An antibody Fv against a glutaredoxin-like protein from Chloroflexota

Let's begin with the surface our antibody covers on this glutaredoxin-like protein from Chloroflexota. A stretch of helix presents an aspartate and two arginines, and the neighboring loops add a tryptophan, an asparagine and a glutamate.

Here is the target: MSSDQINMYGTTWCGDCARSKRLLERLGVPYDWHNIEQDEKARAYVIEVNHGNRSVPTIVFPDGSVLVEPSDAELEKMVRAAGLK

And here is the starting Fv: VH: QVQLQESGPGLVKPSETLSLTCTVSGFSVSSYRLHWVRQAPGKGLEWLGVIKKNGGTNYNTPFTSRLTISVDTSKNQFSLKLSSVTAADTAVYYCARFDEGVLDHWGQGTLVTVSS VL: EIVLTQSPDFQSVTPKEKVTITCRASQSVDDFLHWYQQKPDQSPKLLIKHTSESVSGIPSRFSGSGSGTDFTLTINSLEAEDAATYYCQQSFDYPYTFGQGTKLEIK

In silico complex, binder last:
């Protein structure tokens, strides 16, 4: 069973990750953060989902939907479609 | 030996399309985000856009209607097309690789002049 | 769009002096602020990443500091080969942007 929150996978060097975090925080949407430089299981998951690439951010919704490297518009659209805002 | 090299016509007529290719070696175009940056003579650096690993793009606002960035994985190249050019588009054009949050390797740049 | 404003635009400096260049962002970019050096007729070269992280092959006299909206590039004991134009660049939000540049010349 997936978390009932969004799970965001990323790195500290990733400006897109920081931007996506700020968007979710501005929308009041909770999320769990996974630093793939420090968490080997999270890193393996990101690589698997992205067919060998460490593409960040990788954002997993409670229903299992995944966004990879989204724009703020794409992320907000998915958040609203999932009923999280 | 990460290398990027821009190529294309150095002279383009007004209203036509500027077309450049970046040929890369030492890495696969499908494994990195790839950027275009330009610099008008005597001016600063201007970010044009990026193509991401999944093929998605982001373009700088003034260029959203005129700019196309694309990838050819079979040739290990990515390209820029800028339509409806004017003299204001005269610049040195650079391709660059984005890795670990930074533009870590740049091409040598190619000057494109827009003139009748 | 995040505007980066560098200061000064131009500085004429004596070898061995300490040089500071500032970059101010119109909104916070956290630590996603990077510095590039560009010599005449060359492509830009990465000097400092993520505000203060060193880059392999770059002399230790180059350092960076700051956070949020206010950032500084420092050259401790300027060398003649450091005559160049310096740019800050943010990678926090699209469009990515560069500062207008700071040109350093040797007296």
């Amino acid at each position: 069973m997936s978390s009932d929150q969004i799970n965001m996978y990323g790195t500290t060097w990733c400006g897109d990750c920081a931007r996506s975090k700020r968007l979710l925080e501005r929308l009041g949407v909770p999320y769990d953060w996974h630093n793939i430089e420090q968490d080997e299981k999270a890193r393996a998951y990101v690589i698997e989902v992205n067919h060998g690439n460490r593409s960040v951010p990788t954002i997993v919704f409670p229903d299992g939907s995944v966004l990879v490297e989204p724009s703020d518009a794409e992320l907000e659209k998915m958040v609203r479609a999932a009923g999280l805002k | 030996q990460v290398q990027l090299q821009e190529s294309g016509p150095g002279l383009v007529k007004p209203s036509e399309t500027l077309s450049l290719t970046c040929t890369v070696s030492g890495f696969s175009v499908s494994s990195y985000r790839l950027h275009w940056v330009r610099q008008a003579p005597g001016k600063g650096l201007e970010w044009l856009g990026v193509i991401k690993k999944n093929g998605g793009t982001n373009y700088n606002t003034p260029f959203t209607s005129r700019l196309t960035i694309s990838v050819d994985t079979s040739k290990n190249q990515f390209s820029l097309k800028l339509s409806s050019v004017t003299a204001a588009d005269t610049a040195v054009y650079y391709c660059a690789r984005f890795d670990e949050g930074v533009l870590d390797h740049w091409g040598q740049g190619t000057l494109v002049t827009v003139s009748s | 769009e995040i505007v980066l404003t560098q200061s000064p635009d131009f500085q004429s400096v004596t070898p061995k002096e300490k040089v500071t260049i500032t970059c101010r962002a119109s909104q916070s970019v956290d630590d996603f602020l990077h510095w590039y050096q560009q010599k005449p007729d060359q492509s830009p070269k990465l000097l400092i990443k993520h505000t203060s992280e060193s880059v392999s092959g770059i002399p230790s006299r180059f350092s960076g500091s700051g956070s949020g909206t206010d950032f500084t590039l420092t050259i401790n004991s300027l060398e003649a080969e450091d005559a160049a134009t310096y740019y800050c660049q943010q990678s926090f939000d699209y469009p990515y942007t560069f500062g207008q540049g700071t040109k350093l010349e040797i007296k």

I mark the heavy and light chains H: and L:, and leave target residues unprefixed. Numbering runs sequentially along each chain. Every structure and outcome you'll see is computed, with the effects judged at the predicted interface rather than measured.

At the start, the heavy chain reaches Asp16, Asn53, Val56 and Glu69, the light chain lies along the helix from Gly15 to Arg22, and both meet Trp13. Each variant is made from the best design so far, which I call the parent.

1. We start with H:Gly101Pro and L:Asp93Thr. The glycine grazes Trp13, while the aspartate forms a salt bridge with Arg19 and sits near the like-charged Asp72. For predicted binding, the pair is about neutral, so the parent stays. Proline still grazes Trp13, but the salt bridge goes, as does a hydrogen bond from L:His50 to the Trp13 backbone. New packing of H:Glu100 on Cys14, or less repulsion from Asp72, may compensate.

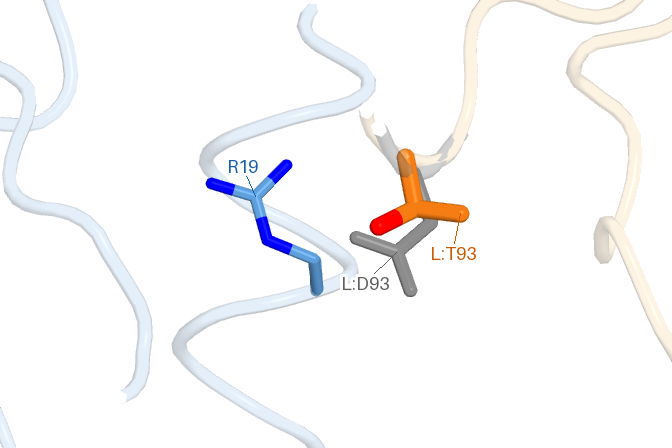
L:Asp93Thr beside Arg19, with the old side chain gray, the new one orange and the target blue. Each close-up shows one of several predicted models, with close polar atoms joined by dashes; the text goes by what most predictions agree on, which may be fewer bonds.

2. L:Ser91Met changes a CDR-L3 serine that brushes Gly15 and Asp16. Next to the parent, this variant is predicted to bind about equally well, and it isn't kept. L:Tyr94 now rests against Arg19, but methionine itself only skims Gly15, so its extra bulk seems to find little use.

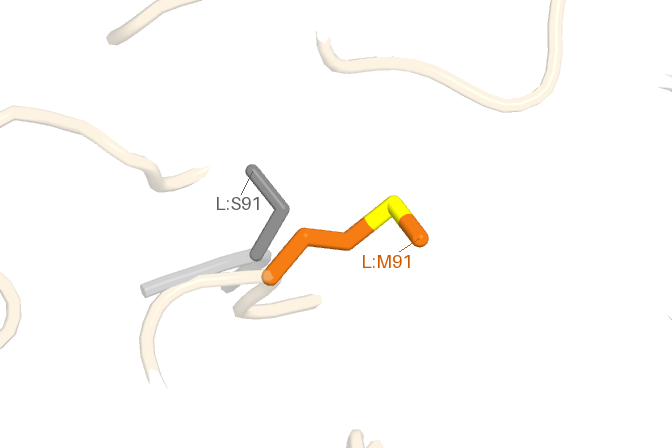
L:Ser91Met, with no target residue near enough to draw.

3. L:Asp30Glu lengthens the CDR-L1 acid that pairs with Arg22. If I had to sum up the prediction, it'd be far better, and this becomes the parent. Glutamate makes the same salt bridge. Its extra methylene may let the charges meet more comfortably, though the contacts alone don't explain so large a gain.

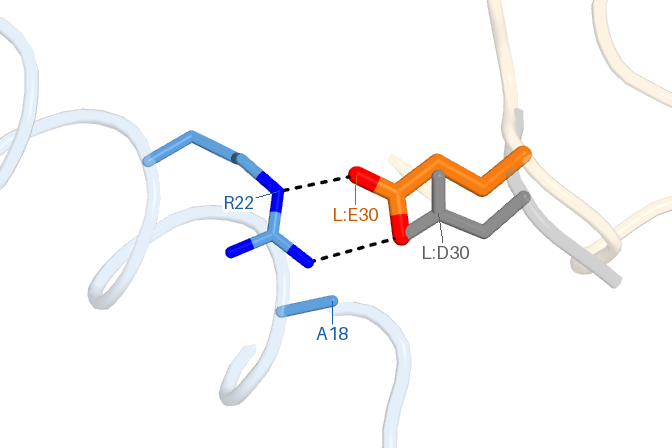
L:Asp30Glu with Ala18 and Arg22.

4. Now take H:Arg33Val with L:Phe92Tyr. The CDR-H1 arginine bridges Asp16 and Glu69 and hydrogen-bonds to the Val56 backbone; the phenylalanine lies against Ala18 and Arg19. The effect on the modelled hold? Much looser. No reliable bound arrangement emerges. Valine cannot pair with either acid, which is a plausible cause, but the two mutations aren't separated.

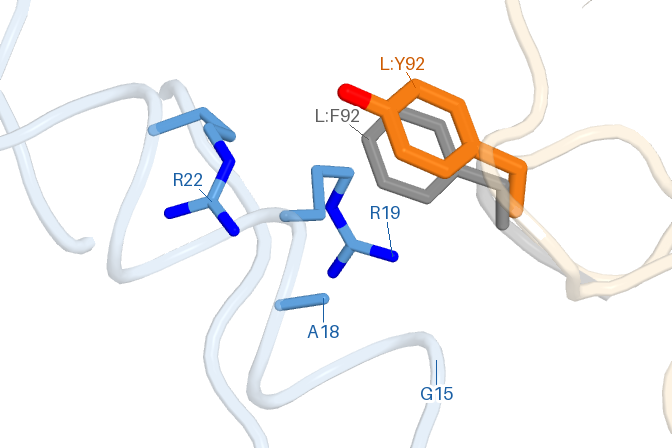
L:Phe92Tyr overlaid on the parent's pose, with Gly15, Ala18, Arg19 and Arg22.

5. H:Arg33His replaces that same bridging arginine, and H:Lys53Pro replaces a CDR-H2 lysine resting on Asn53 and Ser55. For computed binding, the combination is strongly detrimental, and the Fv can't be placed with confidence. Histidine is shorter than arginine and mostly uncharged, while proline restricts the backbone; either could be responsible.

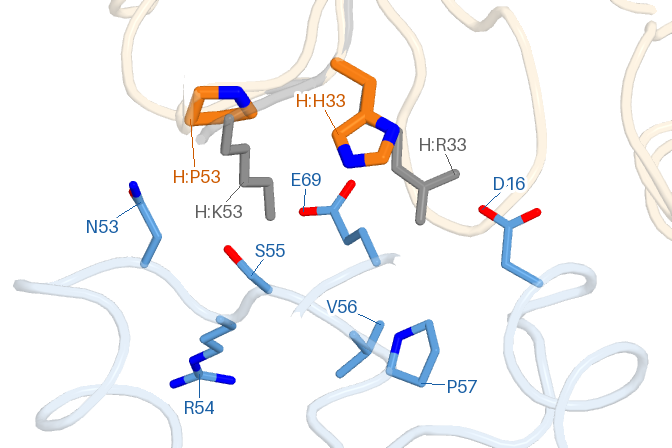
H:Arg33His and H:Lys53Pro overlaid on the parent's pose, with Asp16, Asn53, Ser55, Val56 and Glu69.

6. L:Phe32Ile comes with L:Asp93Gly. The CDR-L1 ring covers Trp13, Cys14, Gly15 and Ala18, and the aspartate pairs with Arg19. Compared with the parent, this variant is expected to bind far worse. Isoleucine reaches only Gly15, glycine gives up the salt bridge, and H:Lys52 stops packing against Glu69. I suspect the lost ring matters, since a flat face suits a surface with an exposed glycine.

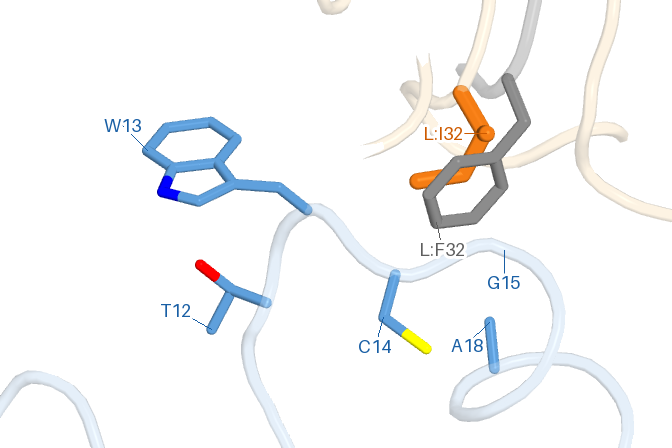
L:Phe32Ile with Thr12, Trp13, Cys14, Gly15 and Ala18.

7. Next are L:Asp31Lys and L:Tyr96Leu. The aspartate has no lasting target contact, while the CDR-L3 tyrosine hydrogen-bonds to Asp16. In a word, the prediction is better, and both mutations enter the parent. Lysine hydrogen-bonds to the Thr12 backbone, and leucine lets go of Asp16. The long lysine's reach may outweigh that loss, but we can't credit either mutation alone.

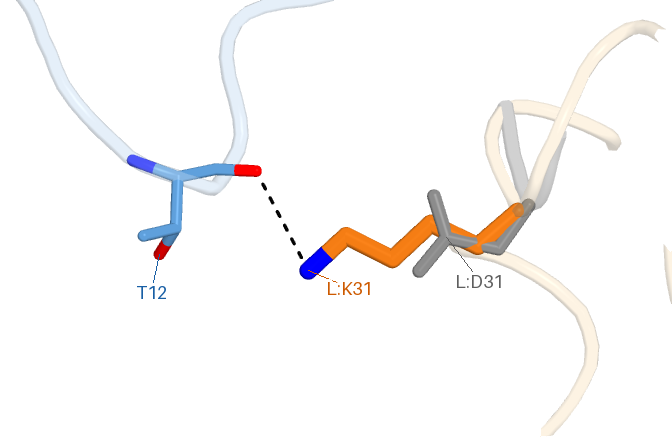
L:Asp31Lys with Thr12.

8. L:Phe32Leu changes the ring over Trp13 and its neighbors, and L:Tyr94Leu changes one that lightly touches Asp16 and Arg19. The predicted grip on the target is much looser. There is no trustworthy pose to inspect, but a need for an aromatic face at L:32 would fit both this result and variant 6.

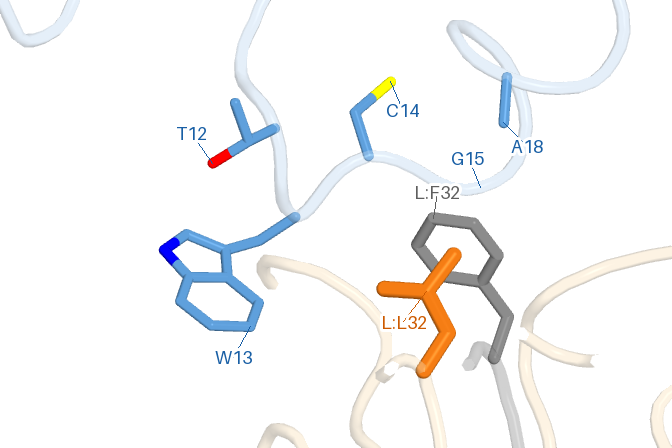
L:Phe32Leu with Thr12, Trp13, Cys14, Gly15 and Ala18.

9. H:Ser31Met and H:Arg33Tyr replace a serine that grazes Asn53 and the arginine between Asp16 and Glu69. For modelled binding, they are strongly detrimental, leaving the pose uncertain. Three different replacements of H:Arg33 have now fared alike. That suggests the two acids need its positive charge, although a second mutation is present each time.

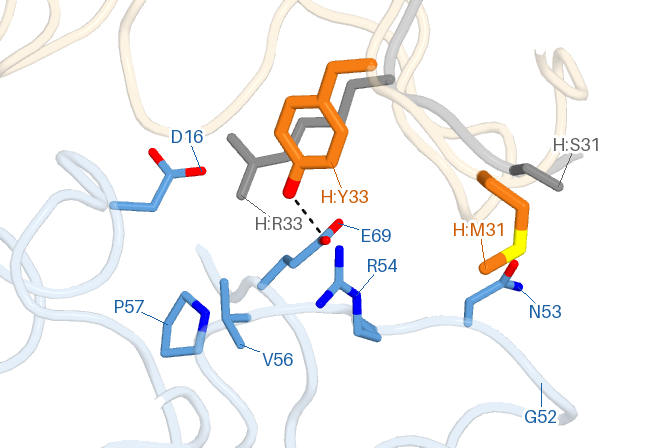
H:Arg33Tyr and H:Ser31Met with Asp16, Asn53, Val56 and Glu69.

10. H:Lys53Pro returns, now with L:Glu30Gly. The lysine leans on Asn53, and the glutamate pairs with Arg22. Set beside the parent, the variant is predicted to bind worse. Proline only brushes Asn53, Ser55 and Glu69, and glycine makes no stable contact. Losing the salt bridge and losing the packing may both contribute.

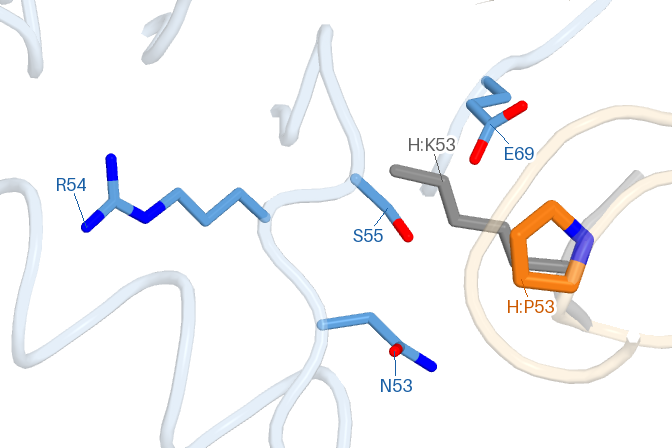
H:Lys53Pro with Asn53, Arg54, Ser55 and Glu69.

11. H:Gly101Arg alone changes the CDR-H3 glycine that skims Trp13. My summary of the computed result is far worse. No dependable complex is predicted. Proline is tolerated here in variant 1, so glycine itself seems dispensable; arginine's length or charge is the likelier problem.

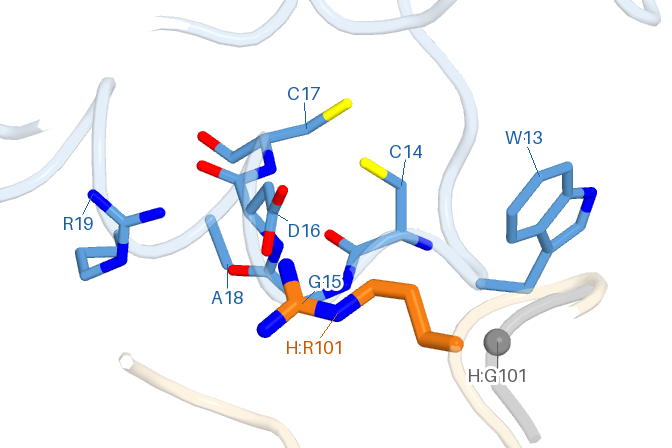
H:Gly101Arg overlaid on the parent's pose, with target residues Trp13 through Arg19.

12. L:Ser91Arg revisits the serine lying lightly against Gly15 and Asp16. What happens to the predicted hold? It gets much looser. Yet arginine gains a salt bridge with Asp16, and L:Tyr94 packs against Arg19. The new positive charge also sits close to Arg19, and Asp16 already has H:Arg33 as a partner. Since methionine is tolerated here, I read this as too much positive charge in one place.

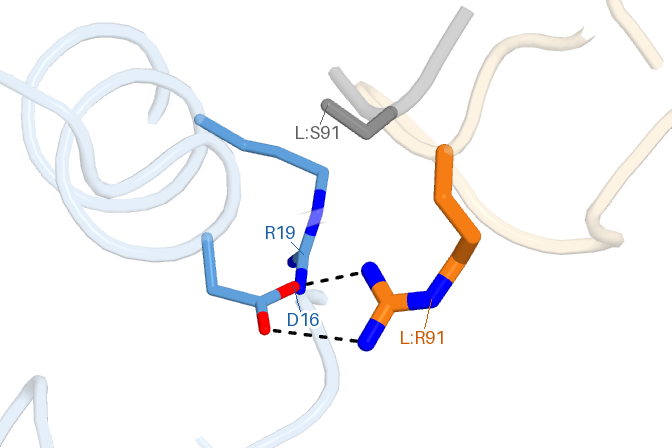
L:Ser91Arg with Asp16 and Arg19.

13. Now L:Ser91Arg is joined by L:Asp93Thr, changing both the serine near Asp16 and the acid paired with Arg19. For expected binding, this is strongly detrimental. We get no convincing pose from which to read contacts. Variant 12 suggests the arginine is enough to explain the drop, and threonine doesn't rescue it.

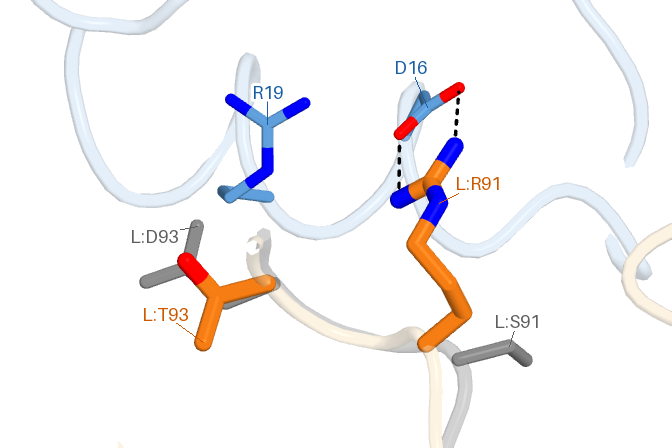
L:Ser91Arg and L:Asp93Thr with Asp16 and Arg19.

14. H:Glu100Ile accompanies L:Phe92Tyr. The glutamate lies against Trp13; the phenylalanine covers Ala18 and Arg19, and its backbone hydrogen-bonds to Arg19. Relative to the parent, predicted binding is far worse, and the bound arrangement is unresolved. L:Phe92Tyr also appears in variant 4, so its hydroxyl may be unwelcome, but the branched isoleucine could equally be at fault.

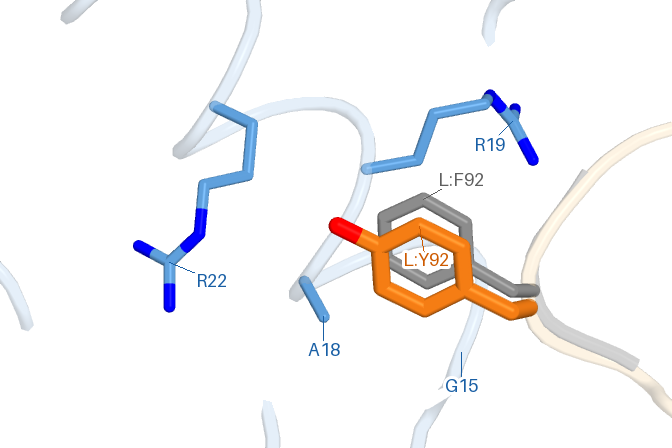
L:Phe92Tyr with Gly15, Ala18, Arg19 and Arg22.

15. L:Asp93Gln swaps Arg19's salt-bridge partner for a longer, neutral amide. Given one word for the prediction, I'd say worse. Glutamine makes only glancing contact with Arg19. The lost bridge may contribute, but variant 1 loses it without a net cost, so glutamine's own fit may matter too.

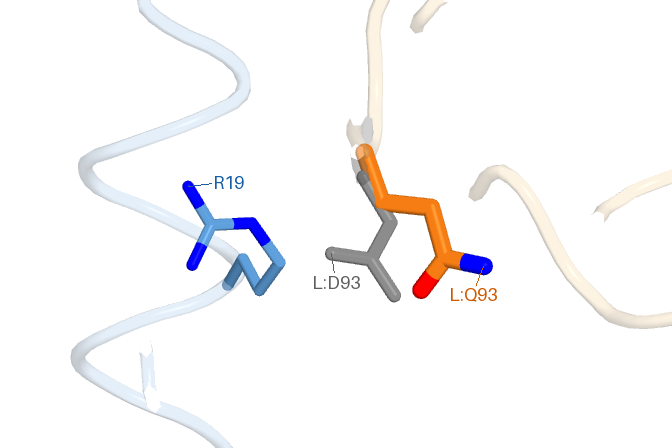
L:Asp93Gln with Arg19.

16. L:Val55Leu changes a CDR-L2 residue with no consistent target contact, while L:Asp93Gly removes the acid facing Arg19. The computed hold is neither clearly tighter nor looser, and the parent stays. Leucine finds no contact, and glycine hardly meets Arg19. This salt bridge again looks expendable, which points toward L:Phe32Ile as the main trouble in variant 6.

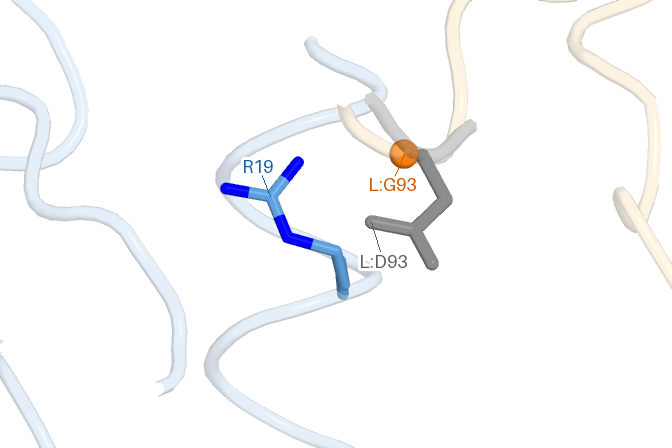
L:Asp93Gly with Arg19.

17. H:Lys52Val shortens a CDR-H2 lysine that lies along Glu69 and hydrogen-bonds to its backbone. For predicted binding, this single mutation is strongly detrimental. Valine scarcely reaches Glu69, and H:Lys53 leaves Asn53 to form a salt bridge with that glutamate. Apparently the new charge pair can't replace the original packing and backbone bond.

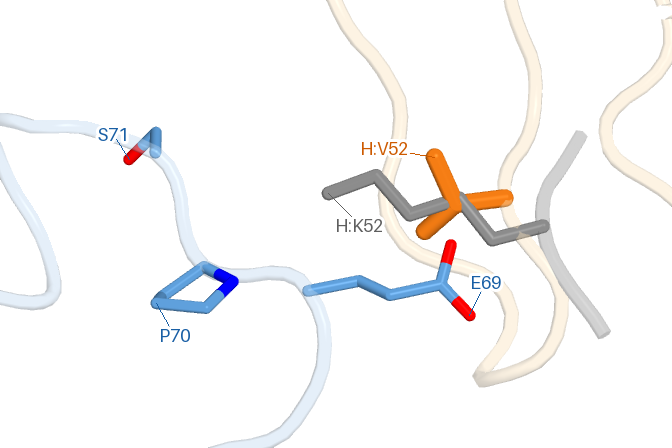
H:Lys52Val with Glu69, Pro70 and Ser71.

18. H:Glu100Arg and L:Phe32Tyr change two residues resting on Trp13, with the ring also covering Cys14, Gly15 and Ala18. Next to the parent, this variant is predicted to bind better, and both mutations are kept. Arginine still lies against Trp13. Tyrosine preserves the ring's packing and adds a hydrogen bond to the Thr12 backbone. That bond may help, as may arginine's flat, charged end beside a tryptophan; we can't separate them.

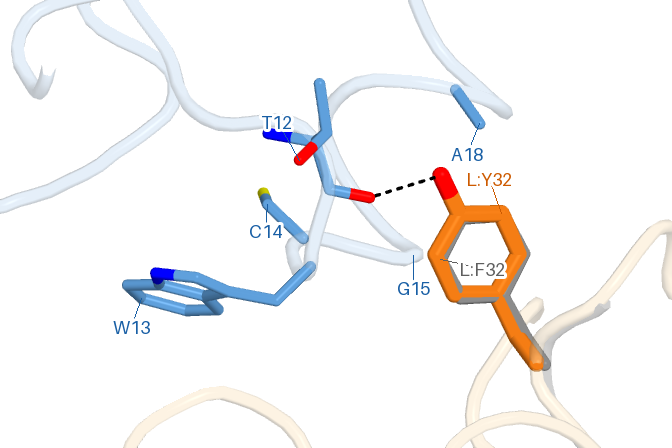
L:Phe32Tyr with Thr12, Trp13, Cys14, Gly15 and Ala18.

The best design is therefore variant 18, carrying H:Glu100Arg, L:Asp30Glu, L:Asp31Lys, L:Phe32Tyr and L:Tyr96Leu. Its interface is modelled with confidence, and it is predicted to bind far better than the starting Fv.

Here is its sequence: VH: QVQLQESGPGLVKPSETLSLTCTVSGFSVSSYRLHWVRQAPGKGLEWLGVIKKNGGTNYNTPFTSRLTISVDTSKNQFSLKLSSVTAADTAVYYCARFDRGVLDHWGQGTLVTVSS VL: EIVLTQSPDFQSVTPKEKVTITCRASQSVEKYLHWYQQKPDQSPKLLIKHTSESVSGIPSRFSGSGSGTDFTLTINSLEAEDAATYYCQQSFDYPLTFGQGTKLEIK

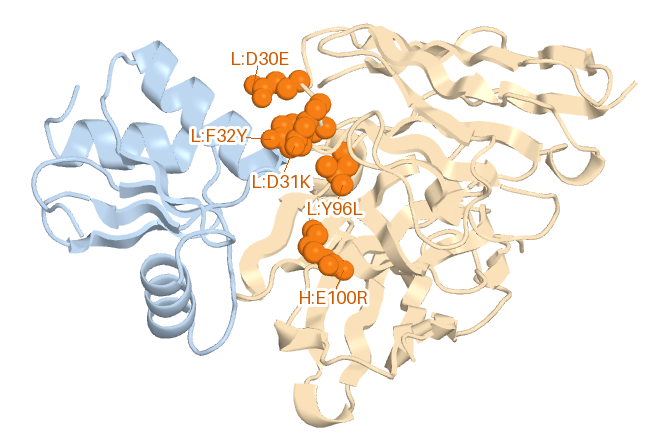
The whole final complex, with the target pale blue, the binder pale orange and side chains that differ from the start as orange spheres.

So what does this target want? On the heavy chain, the predictions favor long, basic side chains: arginine at H:33 between Asp16 and Glu69, and lysine at H:52 reaching the Glu69 backbone. In CDR-L1, they favor glutamate at L:30 facing Arg22 and an aromatic ring at L:32 over Trp13, Cys14, Gly15 and Ala18. They also favor L:Lys31 and L:Tyr32 as hydrogen-bond donors to the Thr12 backbone, and H:Arg100 against Trp13, though that evidence comes from paired mutations. L:Phe92 is safest left against the helix, while L:93 seems to accept threonine or glycine more readily than glutamine.

The predictions argue against shortening H:Lys52, replacing H:Arg33, putting an aliphatic side chain at L:32, or introducing arginine at L:91 or H:101. And before you trust a new salt bridge, check which charges surround it and which contacts it displaces.